# Building a binder around a loop tyrosine

Let me begin with a tyrosine. It sits in a loop of our target, a glutaredoxin-like protein from Tremellales, and the 68-residue starting minibinder held it between its second and third helices.

The target sequence: MPPRPPLPRLTLYTGGKECSLCEVAKLELAKVRQVRPFDLELFNIRSPPADVDAKEAKRWRRLYQYDIPVLHLEGARVQKHRINAPALIAALDQWQAQAQADSSLPPQANRADSPPTDRS

The starting binder: SSPLYREFKSLYDKMVRNGGKLSPEDIRRMHRLAKRLDAQGVDDEEWLAMTEAFSVFVQKHHDVLDND

Modelled complex:
């Protein structure tokens, strides 16, 4: 059986005590997830994960504190404030098509395949 | 403090004094000033408190800034 394609990762940058747009965005992402699979990470810019170094955490807060929520797809900023579901679906479909095209090329760093393996 | 910082603070005090009512022009100006001052590395306690309050305010007025 062919390996399952990896899921694209979305990161939603959130923060602050009162972010009603963040809650709306989470609901919109849940709706999009019903029709397109993805992994979702939440990044609170005012209470960042402990494994993020303080300098990097401060950079994200300064960059996004007036624009939250901010949505990244695989590290690229794609939307802010409100989720446009049709545009996000199109971006996810474009990412998936590009991922399939890339898998048709030789792997850059390791030509010997690792089997796509977790047999459990 | 810098002229940009004083201008932001003047608009911030107006925001607080008017119960959060600012013109769209004032909101856009505060946003531009805040981004410039953050890029200059301003991070004193008063600044951090003002910008946190401003970020809450922006949540209610995001339409004004969506063209950013």
């Amino acid at each position: 059986m062919p390996p399952r394609p990896p899921l694209p990762r979305l990161t939603l940058y959130t923060g602050g005590k009162e972010c009603s747009l963040c809650e709306v965005a989470k609901l919109e992402l849940a709706k999009v997830r019903q029709v397109r699979p993805f992994d979702l990470e939440l990044f609170n810019i005012r209470s960042p994960p402990a494994d993020v170094d303080a300098k990097e955490a401060k950079r994200w807060r300064r960059l996004y504190q007036y624009d939250i929520p901010v949505l990244h797809l695989e590290g690229a900023r794609v939307q802010k404030h409100r989720i446009n579901a049709p545009a996000l679906i199109a971006a996810l479909d474009q990412w998936q098509a590009q991922a399939q095209a890339d898998s048709s090329l030789p792997p850059q760093a390791n030509r010997a395949d690792s089997p796509p393996t977790d047999r459990s | 403090s810098s002229p940009l910082y004083r201008e932001f603070k003047s608009l911030y005090d107006k925001m607080v004094r008017n119960g959060g009512k600012l013109s769209p022009e004032d909101i856009r100006r505060m946003h531009r000033l805040a981004k410039r001052l953050d890029a200059q590395g301003v991070d004193d306690e008063e600044w951090l408190a003002m910008t946190e309050a401003f970020s809450v305010f922006v949540q209610k007025h995001h339409d004004v800034l969506d063209n950013d």

Nothing here was measured: the structures were computed, and every verdict on binding was inferred from them. All changes were made in the binder, each time on the current lead, meaning the best design so far.

## Around the target's Tyr66

We start with F54K, in helix 3, where the binder's Phe54 lay against the target's Tyr66. The predicted effect was unfavorable for binding, and the starting design stayed. The variant could not be placed reliably on the target. Probably a flexible, charged lysine was a poor substitute for an aromatic ring beside the tyrosine.

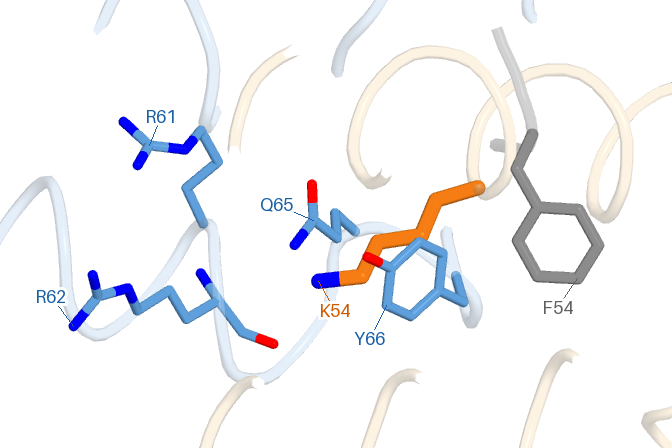
F54K overlaid on the earlier pose near target Arg62, Gln65 and Tyr66, with the old side chain gray, the new one orange and target residues blue. Only one of the repeated predictions is pictured each time, with dashes for its possible hydrogen bonds; the text goes by what most predictions agree on, which may be fewer bonds.

Next came A34V/K35Q/V56E. The binder's Ala34 and Lys35 both touched target Tyr66, Lys35 formed a salt bridge with target Asp67, and Val56 grazed target Glu18. According to the prediction, these changes made the binder far worse at holding the target, and they were dropped. No dependable complex emerged. Crowding of the tyrosine, a lost salt bridge and repulsion between glutamates are all plausible causes.

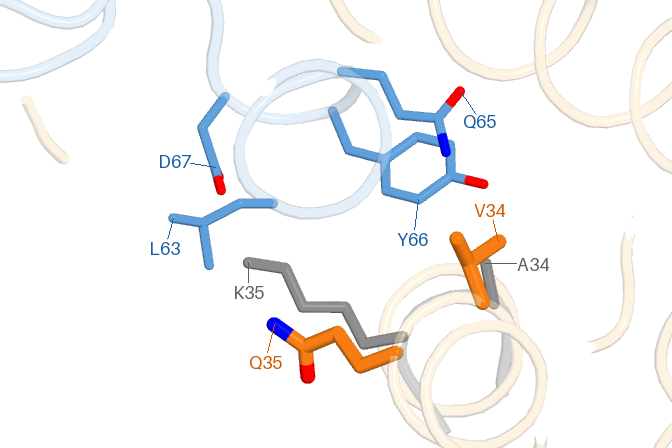
A34V and K35Q overlaid on the earlier pose, beside target Leu63, Tyr66 and Asp67.

## Helix 3 and the target's Glu18 and Arg46

E52R reversed a charge where the binder's Glu52 rested on target Arg46. Benchmarked against the current lead, this variant ranked higher for predicted binding and took its place. Arg52 formed a salt bridge with target Glu18 while still lying along Arg46. I infer that the new pairing outweighed the cost of neighboring positive charges.

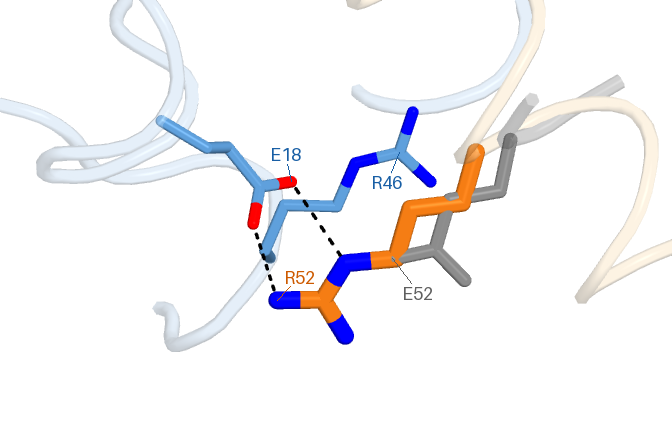
E52R with target Glu18 and Arg46.

D43E/R52N/F54V/D66L altered the binder's Asp43 and Arg52, salt-bridged to target Lys58 and Glu18 respectively, along with Phe54, on target Tyr66, and Asp66, hydrogen-bonded to target His81. I'd call it a heavy loser for predicted binding, and the lead stood. With no trustworthy pose, I can only suspect that losing the ring and several polar partners together was too costly.

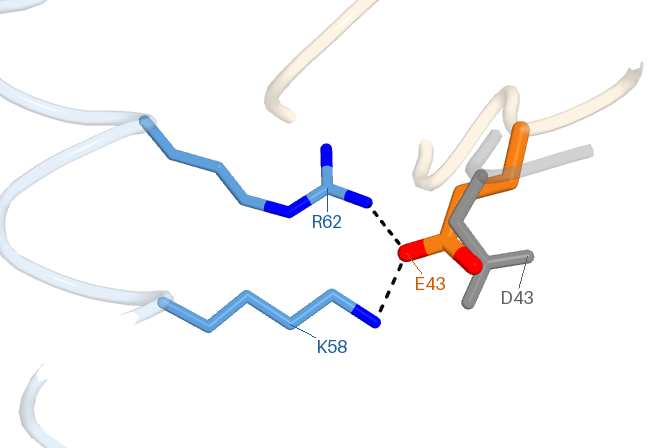
D43E with target Lys58 and Arg62.

## The helix faces along the target's Gln65 to Ile68

T51S removed a methyl group from the binder's Thr51, which leaned on target Tyr66. The computed effect was roughly neutral for binding, so threonine stayed. Ser51 hydrogen-bonded to target Gln65 and Tyr66, and the binder's Ser55 settled against that tyrosine. These gains may simply have balanced the lost threonine packing.

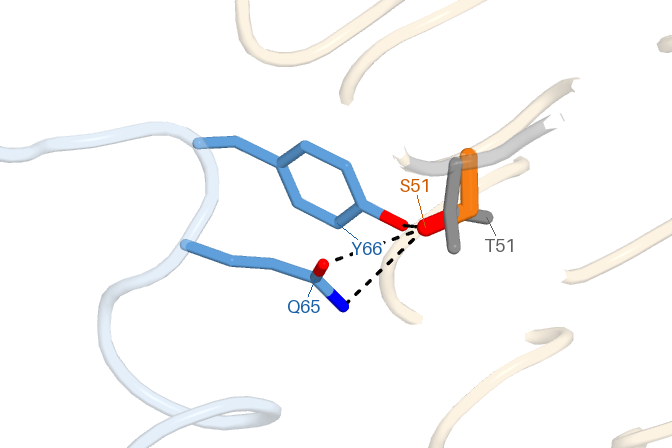
T51S with target Gln65 and Tyr66.

In H31Y/T51S/S55A, the binder's outgoing His31 and Thr51 had touched target Tyr66, while Ser55 had hydrogen-bonded to target Arg46. According to the prediction, the binder became better at holding the target, and all three changes were carried forward. Each new side chain met Tyr66, and Tyr31 also packed against and hydrogen-bonded to target Asp67. Tyrosine's longer reach and alanine's small, helix-friendly side chain may both have helped, though neither was tested alone.

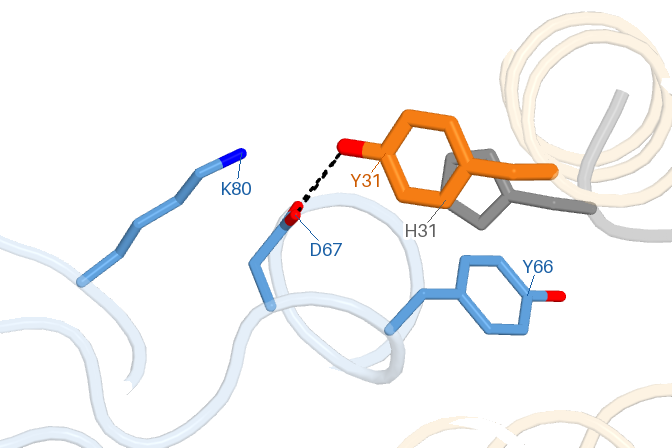
H31Y with target Tyr66, Asp67 and Lys80.

Now consider V42I/F54H/A55L/D66Y. The binder's Val42 brushed target Arg62, Phe54 and Ala55 sat against target Tyr66, and Asp66 hydrogen-bonded to target His81. Against the current lead, the variant ranked far lower for predicted binding and was discarded. Its new tyrosine reached target Leu21 and His81, and Leu55 kept contact with target Tyr66, but His54 hardly met that ring, and the binder's Tyr31 lost target Asp67. Gains near the binder's tail apparently could not repay a disturbed center.

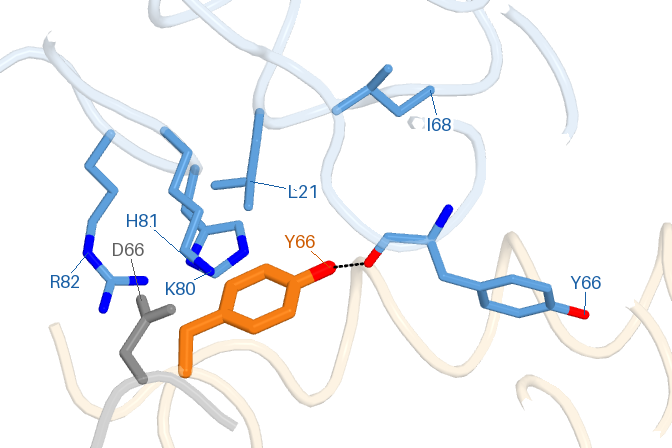
D66Y with target Leu21, Tyr66, His81 and Arg82.

Y31E/A55D/V58I/L65I replaced the binder's Tyr31 and Ala55, both on target Tyr66, with Tyr31 also bonded to target Asp67. Its Val58 had only skimmed target Tyr66 and His81, and its Leu65 had no lasting partner. I'd call this a loser for modelled binding by a wide margin, so the lead held. No convincing arrangement was found. Placing acids around an aromatic ring, close to the acidic Asp67, was a likely problem.

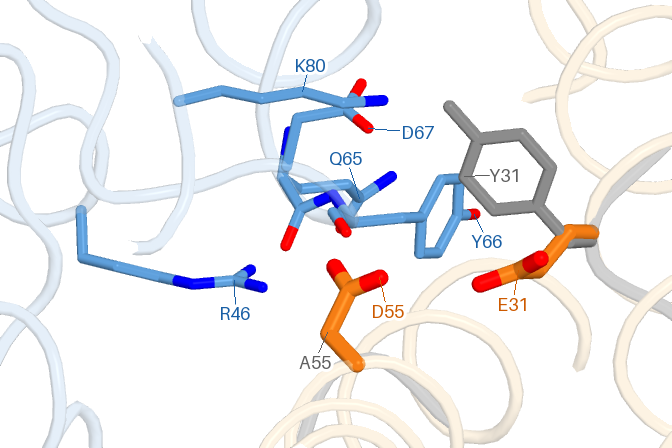
A55D and Y31E overlaid on the earlier pose, near target Arg46, Tyr66 and Asp67.

## Along the target's Glu18 to Leu21

D43A/R52Q/V56W changed the binder's Asp43, salt-bridged to target Lys58 and Arg62, and its Arg52 and Val56, which met target Glu18 through a salt bridge and packing, respectively. The predicted effect was unfavorable for binding, and nothing was kept. Ala43 scarcely reached Arg62, Gln52 lay on target Arg46, and Trp56 lay on Glu18. The salt bridges were gone, seemingly without enough new packing to compensate.

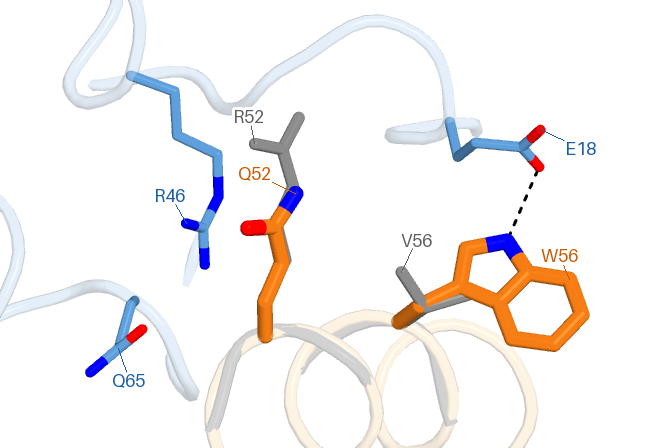
R52Q and V56W with target Glu18, Arg46 and Gln65.

Then came Y31S/S51F/V58A/Q59E. The binder's Tyr31 and Ser51 adjoined target Tyr66, which Val58 grazed. Its Gln59 touched target Cys19 and Leu21 and hydrogen-bonded to the target backbone at Ser20, Leu21 and Ile68. The prediction made this binder much worse at holding the target, and it was set aside. Its placement was uncertain. Perhaps the size swaps spoiled the fit around the tyrosine, or a charged glutamate sat poorly where the neutral amide had been.

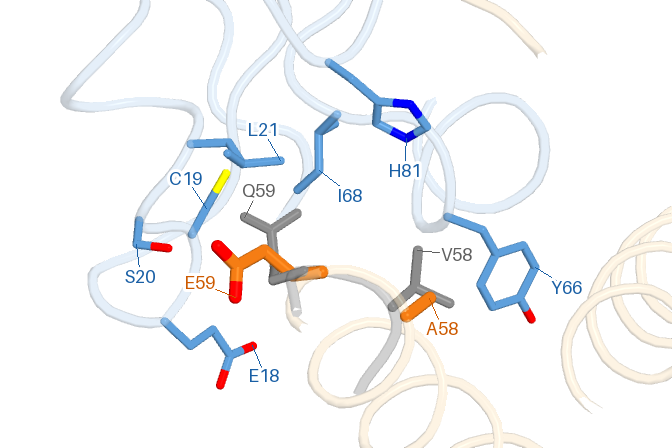
Q59E and V58A overlaid on the earlier pose, near target Cys19, Leu21, Tyr66 and Ile68.

V56K/V58T/D66A/D68Q involved the binder's Val56, on target Glu18, the lightly engaged Val58, Asp66, bonded to target His81, and Asp68, which had no regular contact. Benchmarked against the current lead, it ranked higher for computed binding and became the lead. Thr58 packed against target Tyr66 and hydrogen-bonded to its backbone, while the binder's backbone at Leu65 and Gln68 bonded to target Lys80. Lys56 and Ala66 made little or no contact. Threonine offers a hydroxyl in a valine-sized shape, which may have helped, but the credit belongs to the set.

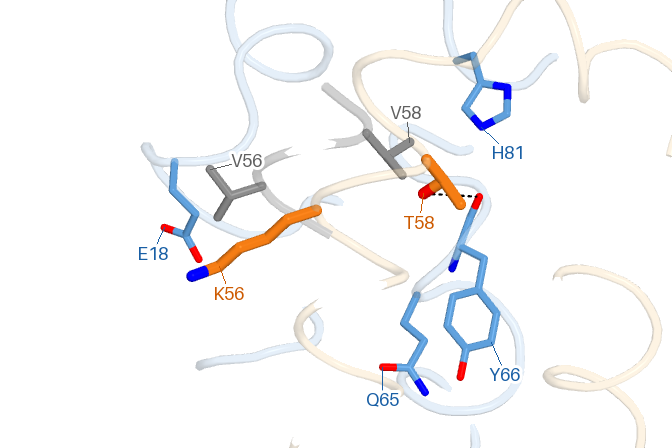
V58T and V56K with target Glu18, Tyr66 and His81.

Take D38S/A55Y/Q59H. The binder's Asp38 hydrogen-bonded to target Gln65 and Tyr66, Ala55 touched that tyrosine, and Gln59 bonded to the target backbone at Leu21 and Ile68. I'd call it a big loser for predicted binding, and it went no further. Ser38 bonded to target Arg62 and Gln65 but not Tyr66. Tyr55 and His59 both reached target Ile68, yet the glutamine's backbone bonds vanished. The lost bond to Tyr66 or the bulk at position 55 may have hurt.

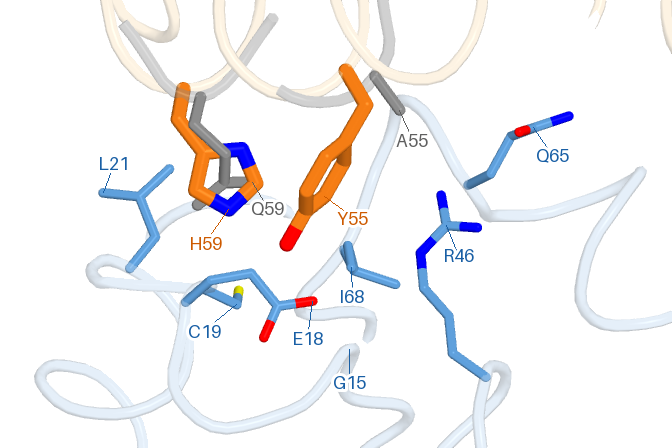
Q59H and A55Y with target Cys19, Leu21, Gln65 and Ile68.

## The binder's tail and the target's Lys80 to Arg82

A66Q lengthened the binder's Ala66, which just reached target Lys80. The predicted effect was about neutral for binding, and alanine remained. Gln66 hydrogen-bonded to the backbone of Lys80, while the binder's Gln59 lost its bond to target Leu21, possibly an even exchange.

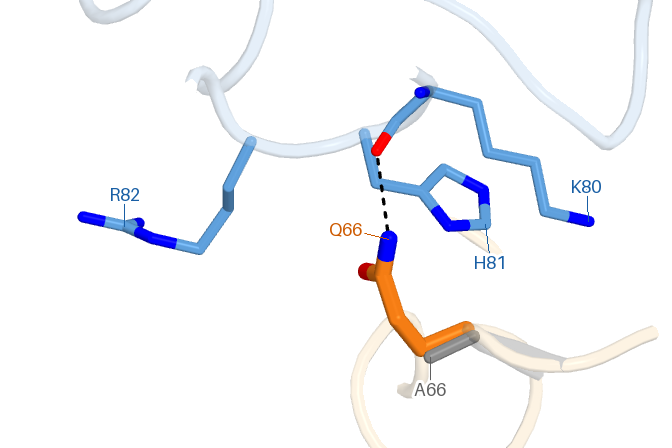
A66Q with target Lys80, His81 and Arg82.

H62Y enlarged the binder's His62, nestled among target Leu21, His81 and Arg82. According to the prediction, the binder was hardly better or worse at holding the target, so histidine stayed. Tyr62 kept the same neighbors and added a hydrogen bond to Arg82. Either ring seemed to cover this patch adequately.

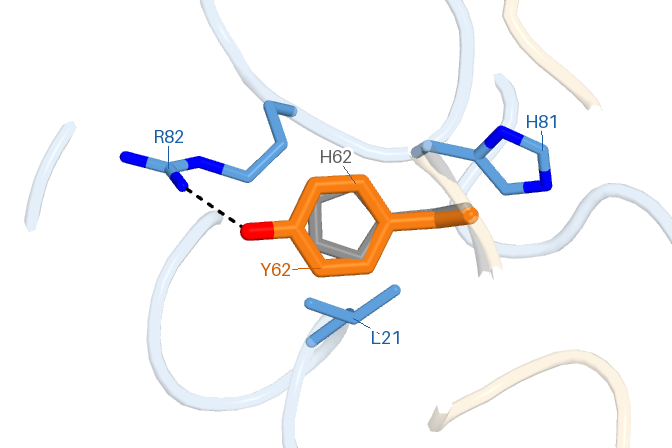
H62Y with target Leu21, His81 and Arg82.

## From the target's Arg62 across to Cys19

In Y31K/D38W/Q40D, the binder's outgoing Tyr31 had engaged target Tyr66 and Asp67, Asp38 had engaged target Arg62, Gln65 and Tyr66, and Gln40 had no consistent partner. Compared with the current lead, the variant ranked far lower for predicted binding and was dropped. It had no reliable docking position. I suspect the loss of the hydrogen bonds around Tyr66, compounded by tryptophan's bulk.

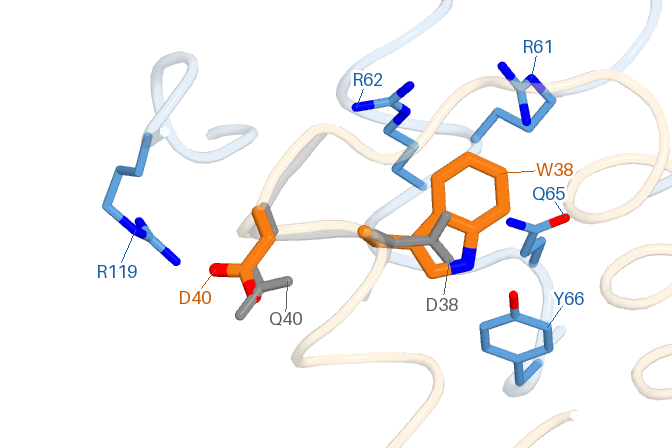
D38W and Q40D overlaid on the earlier pose, with target Arg62, Gln65, Tyr66 and Arg119.

Q40W changed only the binder's unengaged Gln40. I'd call it essentially neutral for predicted binding, and it was not adopted. Trp40 found no lasting partner either, which probably explains the result, although some contacts shifted at the binder's Ser51 and Gln59.

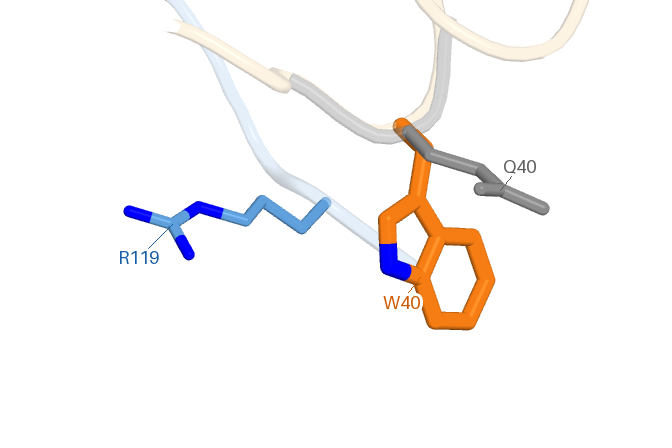
Q40W with target Arg119.

K35E/V42A/F54L/Q59I replaced the binder's Lys35, paired with target Asp67; Val42, whose backbone bonded to target Arg62; Phe54, on target Tyr66; and Gln59, bonded to target Leu21 and Ile68. The computed effect was strongly unfavorable for binding, leaving the lead unchanged. No credible complex formed in the model. An acid facing Asp67 and the missing aromatic ring are reasonable suspects, though the changes cannot be separated here.

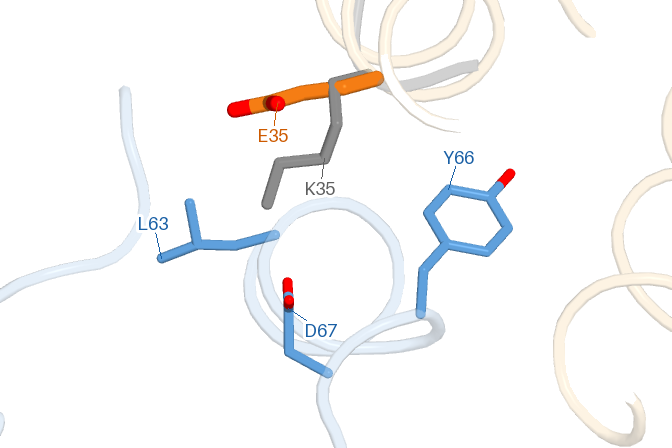
K35E overlaid on the earlier pose, beside target Leu63, Tyr66 and Asp67.

S51A/R52F/Q59I/A66D replaced the binder's Ser51, on target Tyr66; Arg52, between target Glu18 and Arg46; Gln59, bonded to target Leu21 and Ile68; and Ala66, near target Lys80. According to the prediction, this made the binder better at holding the target, and the changes were kept. Ala51 met Tyr66, Phe52 lay across Glu18 and Arg46, and Ile59 covered target Glu18, Cys19 and Leu21. The restored Asp66 hydrogen-bonded to target His81 and formed a salt bridge with target Arg82. Nonpolar packing, relief from repulsion at Arg46 and the new charge pair plausibly outweighed the polar bonds given up, including that of the binder's Thr58.

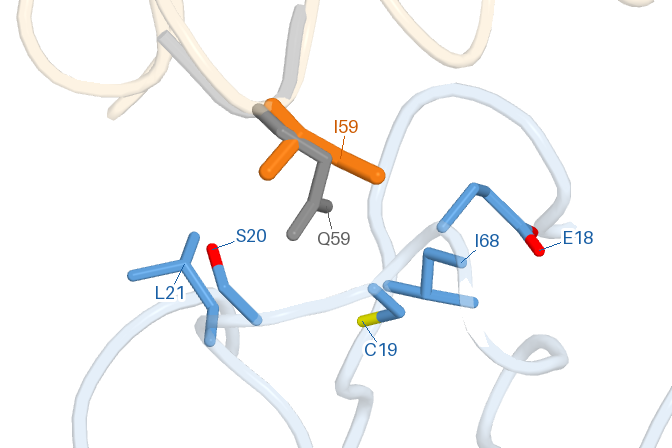
Q59I with target Glu18, Cys19, Ser20, Leu21 and Ile68.

## The whole interface

That variant was the best overall, with a confidently modelled interface and far better predicted binding than the start. It carried H31Y/T51A/E52F/S55A/V56K/V58T/Q59I/D68Q.

Its sequence: SSPLYREFKSLYDKMVRNGGKLSPEDIRRMYRLAKRLDAQGVDDEEWLAMAFAFAKFTIKHHDVLDNQ

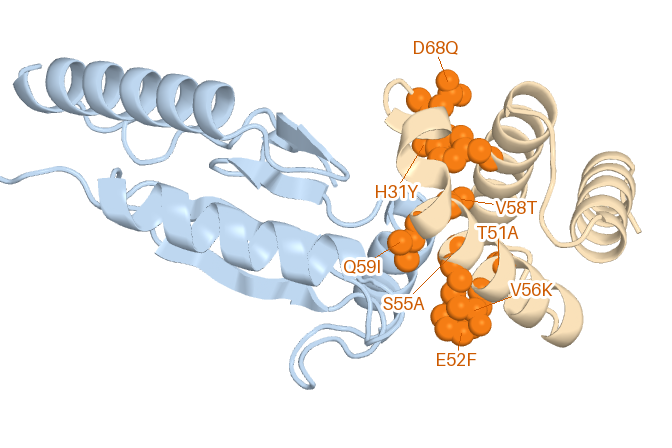
The final complex, with the target pale blue, the binder pale orange and side chains that differ from the start as orange spheres.

So what does this target want? The predictions favored enclosing its Tyr66 with aromatic rings at binder positions 31 and 54 and small side chains at 34, 51 and 55. Around these, the binder's Asp38 hydrogen-bonded to target Gln65 and Tyr66, and Lys35 paired with target Asp67.

Further along, the favored binder laid Phe52 and Ile59 over the target's Arg46, Glu18, Cys19 and Leu21, and offered a ring at 62 and an acid at 66 to target His81 and Arg82. These positions allowed more choice, since earlier leads carried arginine at 52, glutamine at 59 and alanine at 66.

The predictions disfavored lysine at binder position 54 and preferred arginine to glutamate at 52, each shown by a single change. With less certainty, because the changes came in groups, they argued against other replacements of Phe54, bulk or charge at 55, acids facing target Asp67, and giving up the binder's Tyr31, Lys35 or Asp38.